Design review of a minibinder against an ACT domain-containing protein

The target is an ACT domain-containing protein from Eubacteriales, and the sequence shown may be one domain of it.

Target sequence: MEYLLARSDRQLGICLRMLYDEGYKNLVVESEINAKNRMEFHVKVRADEATMAKLNERYQTLIS

Starting binder sequence: MRRRRRIRLRFPIPIKNEFEVIAAMLKIYLETIDAFFDEIEEEAEEAIRRGGGTPEIRRQLKKADREFRRLRRRAEKRLEEVEEEEEEEERRKA

Predicted starting complex, target first:
């Protein structure tokens, strides 16, 4: 998993806050317009695959 | 076949405090809104050049403009509030 996916300003804020709370201080966000003309935000951190999976599980719980 | 994105903006973020988390989110959102509307406007102008302006294309552009102006104003107001909060916190520490 390369990034965490946010589809709104609310999800982006939750994602960035979670990563800040987990101690990640250097992030890259790429914002994109998908084929359906919707904004997407790809939030990237330097972490291995297992850590990214754990972060994504927590992130998905927070935005549910 | 994967769907392709037309606009990609990249924001490297060193986050030093809670105010910067919120400010970064708002700045990213604002920049993305502006880029998205610019793309829509360019597409509408291209369509007008190819087939001439139609009332429907112009109506859609006006609708999109109103929506993006509303989103921009909301985000800008929130960003101003966050920046004022950060400035007050800095003054208290000085």
């Amino acid at each position: 998993m390369e990034y965490l996916l946010a589809r709104s300003d609310r999800q982006l804020g939750i994602c960035l806050r979670m990563l800040y709370d987990e101690g990640y201080k250097n992030l890259v966000v790429e914002s994109e317009i998908n084929a359906k003309n919707r904004m997407e935000f790809h939030v990237k951190v330097r972490a291995d695959e297992a850590t990214m999976a754990k972060l994504n599980e927590r992130y998905q719980t927070l935005i549910s | 076949m994967r769907r392709r994105r037309r606009i990609r903006l990249r924001f490297p973020i060193p986050i030093k405090n809670e105010f910067e988390v919120i400010a970064a989110m708002l700045k990213i959102y604002l920049e993305t809104i502006d880029a998205f509307f610019d793309e829509i406007e360019e597409e509408a102008e291209e369509a007008i050049r190819r087939g001439g302006g139609t009332p429907e294309i112009r109506r859609q552009l006006k609708k999109a403009d109103r929506e993006f102006r509303r989103l921009r104003r909301r985000a800008e107001k929130r960003l101003e509030e966050v920046e004022e909060e950060e400035e007050e916190e800095e003054r208290r520490k000085a």

Every structure and outcome here reflects a computed view of the interface, and none is a laboratory measurement.

The first mutant carries p.Phe68Tyr, in the binder's second helix, where the phenylalanine has no lasting contact with the target. Modeling suggests that, with this edit, the binder gains affinity. The tyrosine makes no lasting contact either, so the interface does not explain the gain, though the added hydroxyl may help the binder's own fold. The edit is carried forward.

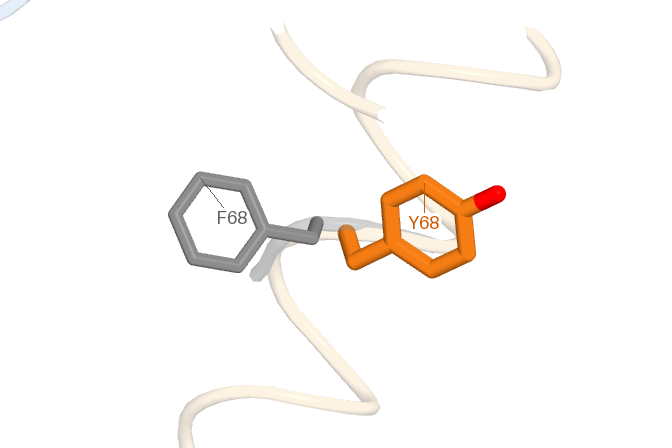
Binder edit p.Phe68Tyr, with no target residue near enough to draw; in the close-ups, the old side chain is gray, the new one orange and target residues blue. The close-ups each come from a single predicted structure, whose polar contacts are dashed; the text counts only contacts that most of the models share.

The edit p.Ile15Leu falls in the loop after the binder's strand. Ile15 rests against target Tyr20 and Leu27 and forms a backbone hydrogen bond with target Lys25. This mutant is predicted to bind more tightly than the best design so far. Leucine keeps those contacts and also packs against Lys25, although binder Ile13 loses touch with target Val29. Moving the branch point farther from the backbone probably lets an equally hydrophobic side chain fit this patch better. The edit is kept.

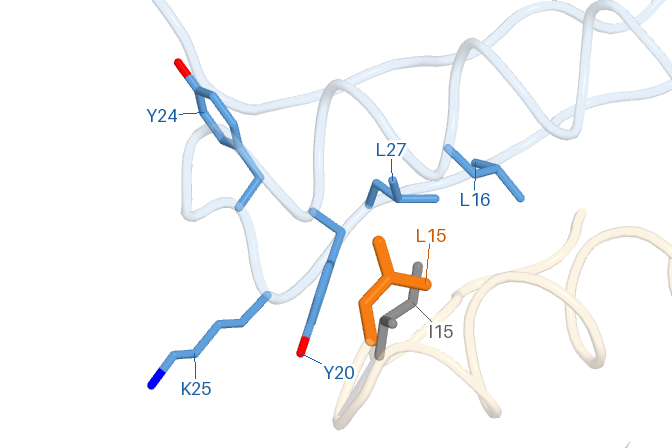
Binder edit p.Ile15Leu with target Leu16, Tyr20, Tyr24, Lys25 and Leu27.

In the binder's first helix, p.Tyr29Phe removes the hydroxyl from a ring that lies against target Asp9 and Met39. The predicted binding is about as strong as in the best design so far. Phenylalanine touches the same residues, which suggests that the ring supplies the useful contact and the hydroxyl adds little. Tyr29 stays.

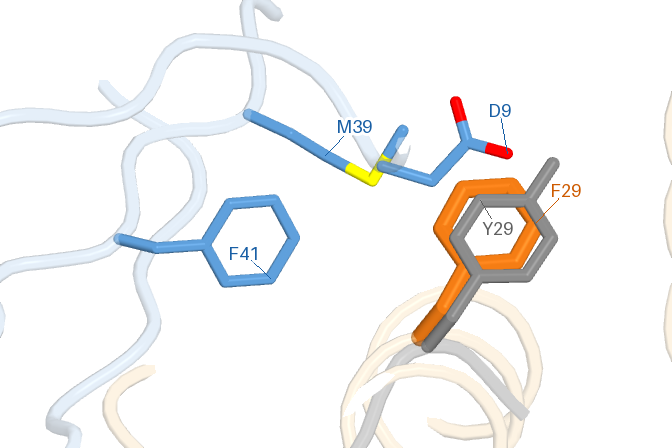
Binder edit p.Tyr29Phe with target Asp9, Met39 and Phe41.

The edit p.Leu9Thr sits in the binder's strand, where Leu9 forms a backbone hydrogen bond with target Ser31. In the model, this mutant looks like a far worse binder than the best design so far. Threonine keeps that bond and binder Ile13 regains target Val29, but the backbone bond from binder Ile7 to target Ile33 is lost. The leucine side chain may help seat the strand in a way that a shorter, more polar one cannot. Leu9 is retained.

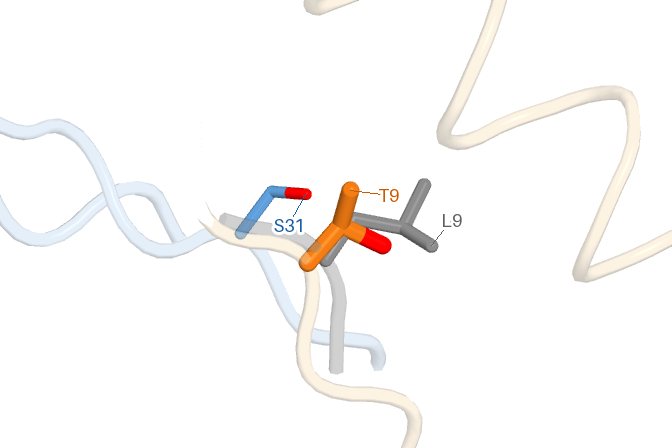
Binder edit p.Leu9Thr with target Ser31.

With p.Ala24Leu, a larger side chain replaces an alanine in the binder's first helix that only grazes target Leu16. Modeling suggests that the binder loses much of its affinity. The prediction settles on no reliable arrangement of the complex, so new contacts cannot be described. A plausible reading is that the helix lies too close to the target here to make room for leucine. The edit is dropped.

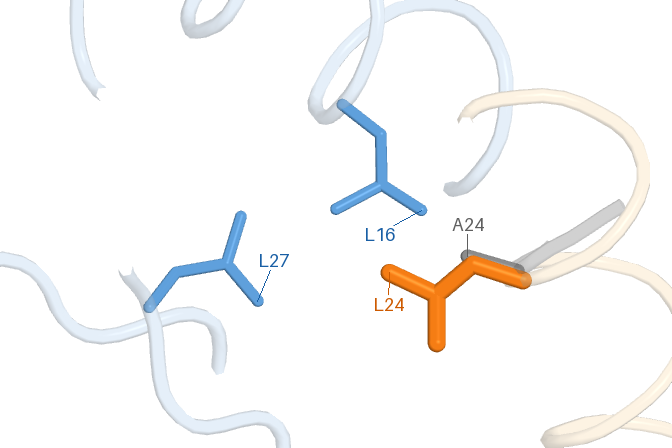
Binder edit p.Ala24Leu with target Leu16 and Leu27.

The edit p.Phe11Met changes a residue of the binder's strand that meets target Val29 through both a backbone hydrogen bond and side-chain packing. The mutant is expected to bind far more loosely than the best design so far. Methionine keeps the hydrogen bond but loses the packing. Binder Ile13 picks up contact with Val29, while binder Met25 leaves target Asp9. A flexible chain probably cannot fill the space or brace its neighbors as the broad, rigid ring does. Phe11 remains.

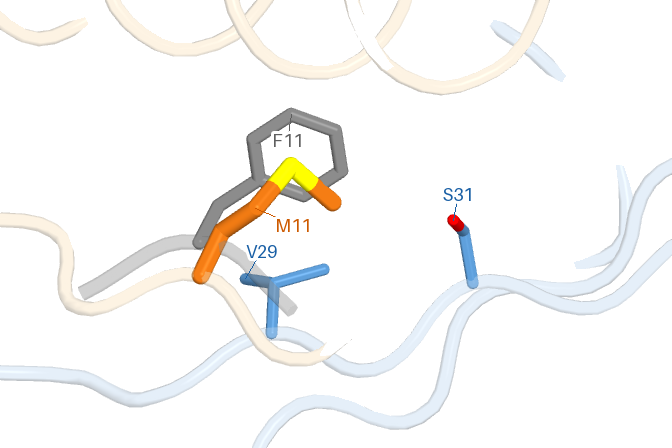
Binder edit p.Phe11Met with target Val29 and Ser31.

In the binder's first helix, p.Ile28Phe replaces a side chain nestled among target Leu12, Val29 and Phe41. Computed binding is much weaker than in the best design so far. The ring still reaches Val29 and Phe41 but loses Leu12, and the binder shifts on the target. Binder Ile7 loses its backbone bond and packing with target Ile33, and binder Arg8 loses its salt bridge to target Glu32. New contacts, including a salt bridge from binder Arg6 to target Glu30, do not compensate. The ring seems too bulky for this hydrophobic site, and Ile28 stays.

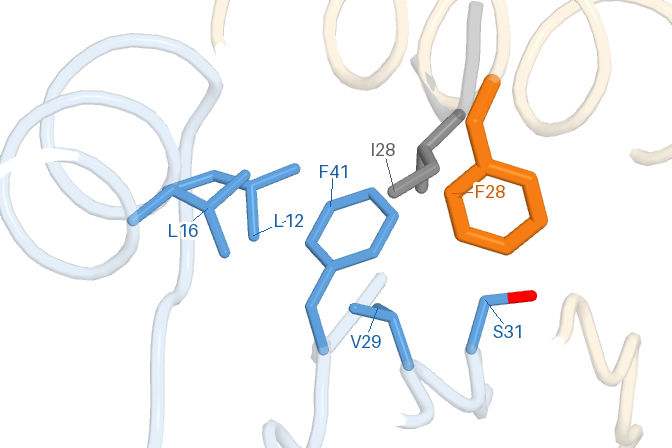
Binder edit p.Ile28Phe with target Leu12, Leu16, Val29, Ser31 and Phe41.

Farther along the same helix, p.Phe36Leu replaces a ring that leans on target Ile33. The mutant looks like a better binder in the prediction than the best design so far. Leucine touches target Ile33, Asn37 and Met39. In addition, binder Thr32 now reaches target Ile33, and binder Glu43 forms a hydrogen bond to target Asn37. The smaller hydrophobic side chain likely lets this stretch of helix settle closer to the target. The edit is carried forward.

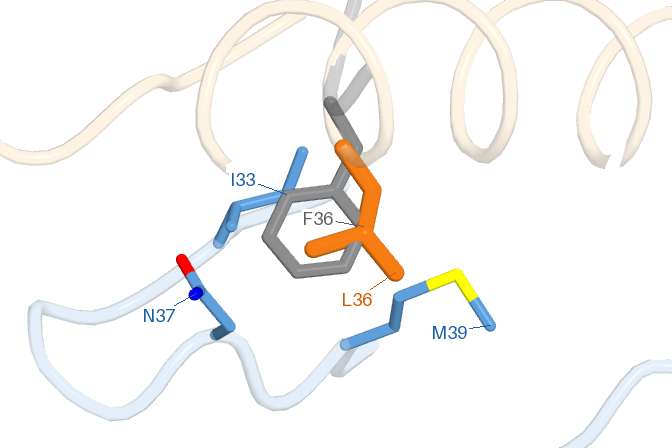
Binder edit p.Phe36Leu with target Ile33, Asn37 and Met39.

The edit p.Pro12Ser alters a proline in the binder's strand that only brushes target Leu27 and Val28. Modeling suggests that the binder retains about the same affinity. Serine is just as peripheral, while binder Leu15 loses its packing against target Lys25 and binder Glu43 loses its bond to target Asn37. Neither those contacts nor the proline ring appears essential. The design keeps Pro12.

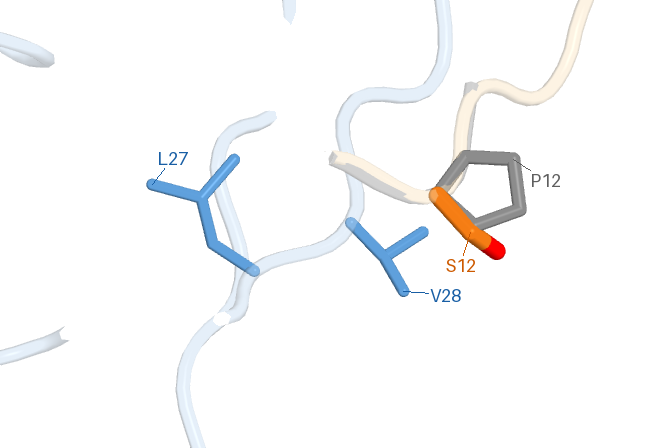
Binder edit p.Pro12Ser with target Leu27 and Val28.

The edit p.Leu15Asp puts a charge in the binder's loop, where leucine lies against target Tyr20, Lys25 and Leu27 and forms a backbone bond with Lys25. This mutant is predicted to bind more loosely than the best design so far. Aspartate keeps only the packing against Lys25. Nearby contacts rearrange, with binder Ile13 gaining target Leu16 and Val29 as binder Phe11 loses its packing on that valine. A short, charged side chain is probably a poor match for a patch that accepts isoleucine and favors leucine. Leu15 is retained.

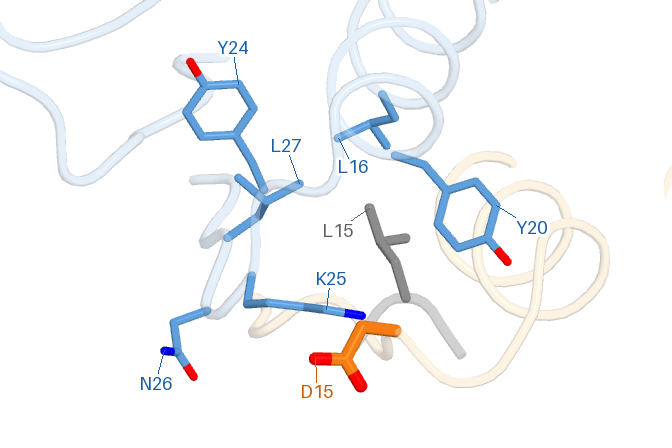
Binder edit p.Leu15Asp with target Leu16, Tyr20, Tyr24, Lys25, Asn26 and Leu27.

Near the start of the binder's first helix, p.Val21Pro replaces a valine that sits against target Leu16, Arg17 and Tyr20. The modeled binding is stronger than in the best design so far. Proline holds the same contacts. Binder Glu18 trades its salt bridge with target Arg17 for a hydrogen bond to target Tyr20 involving the backbone, and binder Arg8 gains packing against target Glu32. Proline is often well tolerated in a helix's opening turn, and here it may stiffen the backbone while still offering a compact nonpolar surface. The edit is kept.

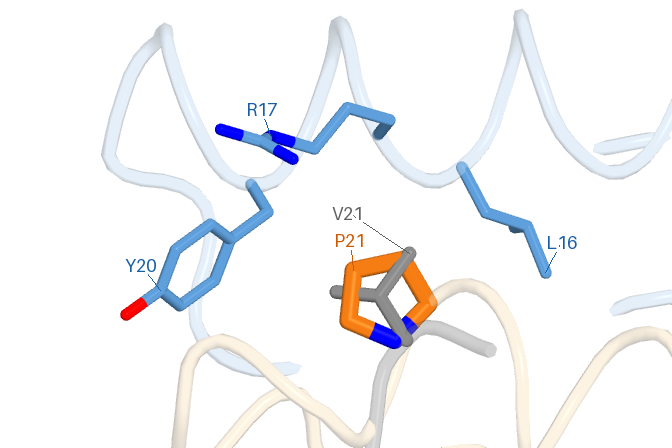
Binder edit p.Val21Pro with target Leu16, Arg17 and Tyr20.

At the end of the binder's strand, p.Pro14Glu changes a residue in only glancing contact with target Lys25 and Asn26. In the model, the mutant looks neither better nor worse than the best design so far. Glutamate stays at the margin and forms no salt bridge with the lysine, while binder Glu18 stops packing against target Tyr20. The side chain here probably contributes little to the interface. Pro14 stays.

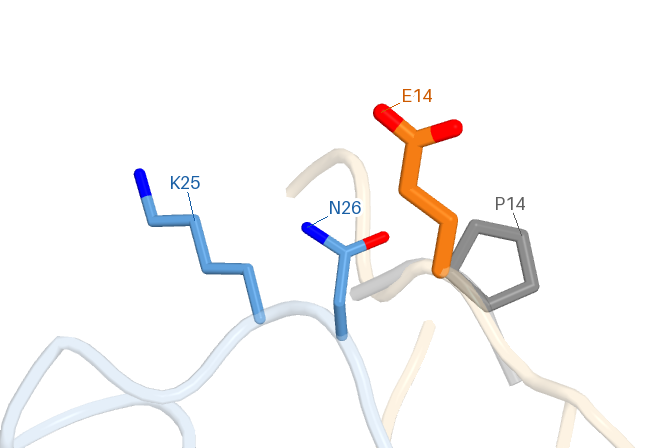
Binder edit p.Pro14Glu with target Lys25 and Asn26.

The edit p.Leu9Val returns to the binder strand residue whose backbone bonds to target Ser31. Modeling suggests a large loss of affinity. Valine bonds to target Val29 instead, hinting that the strand has slipped along its partner. Binder Ile7 loses both its bond and its packing with target Ile33, and binder Arg8 moves its packing from target Glu32 to Glu30. Since valine is nonpolar, polarity alone cannot explain the losses at this position. Valine and threonine are both shorter than leucine and branch next to the backbone, so length and shape are the likelier cause. The edit is dropped.

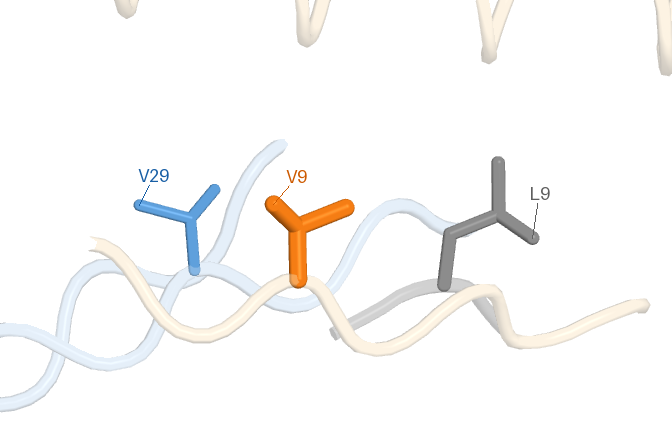
Binder edit p.Leu9Val with target Val29, the old binder laid onto the new pose.

The edit p.Tyr29Phe is tried again, now with Leu36 and Pro21 in the binder, and the tyrosine still lies against target Asp9 and Met39. The mutant is expected to bind much like the best design so far. Phenylalanine again preserves these contacts, reinforcing the inference that the hydroxyl is dispensable. Tyr29 remains.

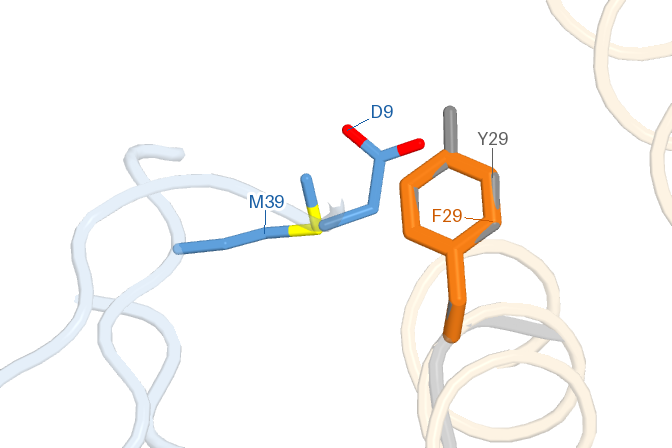
Binder edit p.Tyr29Phe with target Asp9 and Met39.

Late in the binder's first helix, p.Glu43Gln removes the charge from a residue that now only skims target Asn37. Predicted binding is about as strong as in the best design so far. Glutamine forms a hydrogen bond to Asn37, and binder Arg78 gains a salt bridge with target Asp9. Such polar contacts may add little because water competes for the same groups. The edit is not adopted.

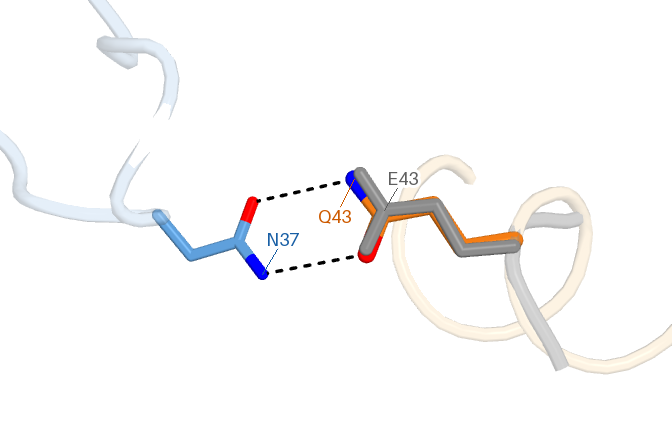
Binder edit p.Glu43Gln with target Asn37.

The edit p.Glu43Arg reverses the charge of that same binder glutamate, on the fringe of target Asn37. This mutant looks, by prediction, about equal to the best design so far. Arginine also makes only slight contact with Asn37. With negative, neutral and positive side chains faring alike, charge seems unimportant here. Glu43 stays.

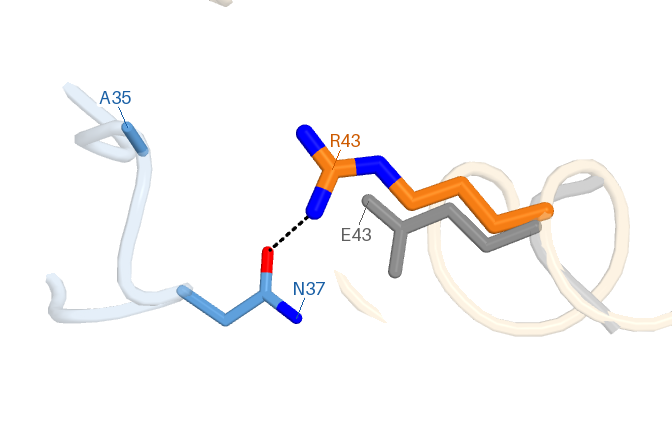
Binder edit p.Glu43Arg with target Ala35 and Asn37.

In the binder's first helix, p.Ile33Trp enlarges a side chain that rests on target Met39. Modeling suggests that the binder loses a great deal of affinity. Tryptophan still touches Met39, but neighboring binder Thr32 loses contact with target Phe41. The bulky ring may lift the helix away from the target, although the contact changes are modest for so large a loss. The edit is dropped.

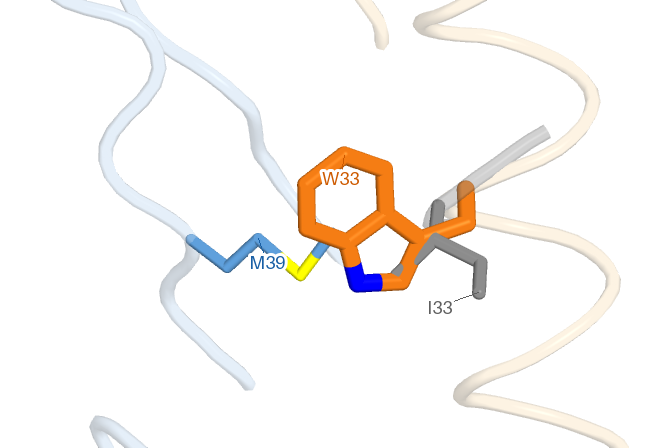
Binder edit p.Ile33Trp with target Met39.

The best design overall is p.Ile15Leu+p.Val21Pro+p.Phe36Leu+p.Phe68Tyr. It is predicted to bind far better than the starting design, with a confidently modeled interface.

Final binder sequence: MRRRRRIRLRFPIPLKNEFEPIAAMLKIYLETIDALFDEIEEEAEEAIRRGGGTPEIRRQLKKADREYRRLRRRAEKRLEEVEEEEEEEERRKA

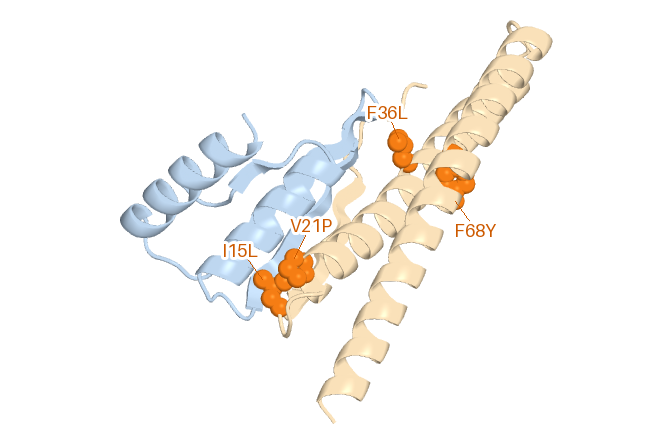
The whole final complex, with the target in pale blue, the binder in pale orange and the side chains that differ from the start as orange spheres.

For this target, the predictions favor a binder strand paired in register with the target's strand. The backbones of binder Ile7, Leu9, Phe11 and Ile13 bond to target Ile33, Ser31, Val29 and Leu27, respectively, and binder Leu15 extends the pairing to target Lys25. Side chains matter here too: the models prefer leucine at binder position 9, the aromatic ring at 11 and leucine at 15. Binder Arg6 and Arg8 add salt bridges to target Glu32, though their value is not tested directly.

Beside that strand, the predictions favor a helix with closely fitted, mostly hydrophobic side chains. On the binder, that means proline at 21 against target Leu16, Arg17 and Tyr20, alanine at 24, and isoleucine at 28 among target Leu12, Val29 and Phe41. Either tyrosine or phenylalanine suits position 29, with isoleucine at 33 on target Met39 and leucine at 36 by target Ile33 and Asn37. Binder Met25, against the target's helix, and Thr32, hydrogen-bonded to target Ser31, also contribute contacts but are not varied. Binder Tyr68 is favored for reasons the interface does not reveal.

The predictions argue against extra bulk at binder positions 24, 28 and 33, short branched residues at 9, methionine at 11 and aspartate at 15. Binder positions 12, 14 and 43 tolerate the polar or charged replacements tried, with no predicted gain in affinity.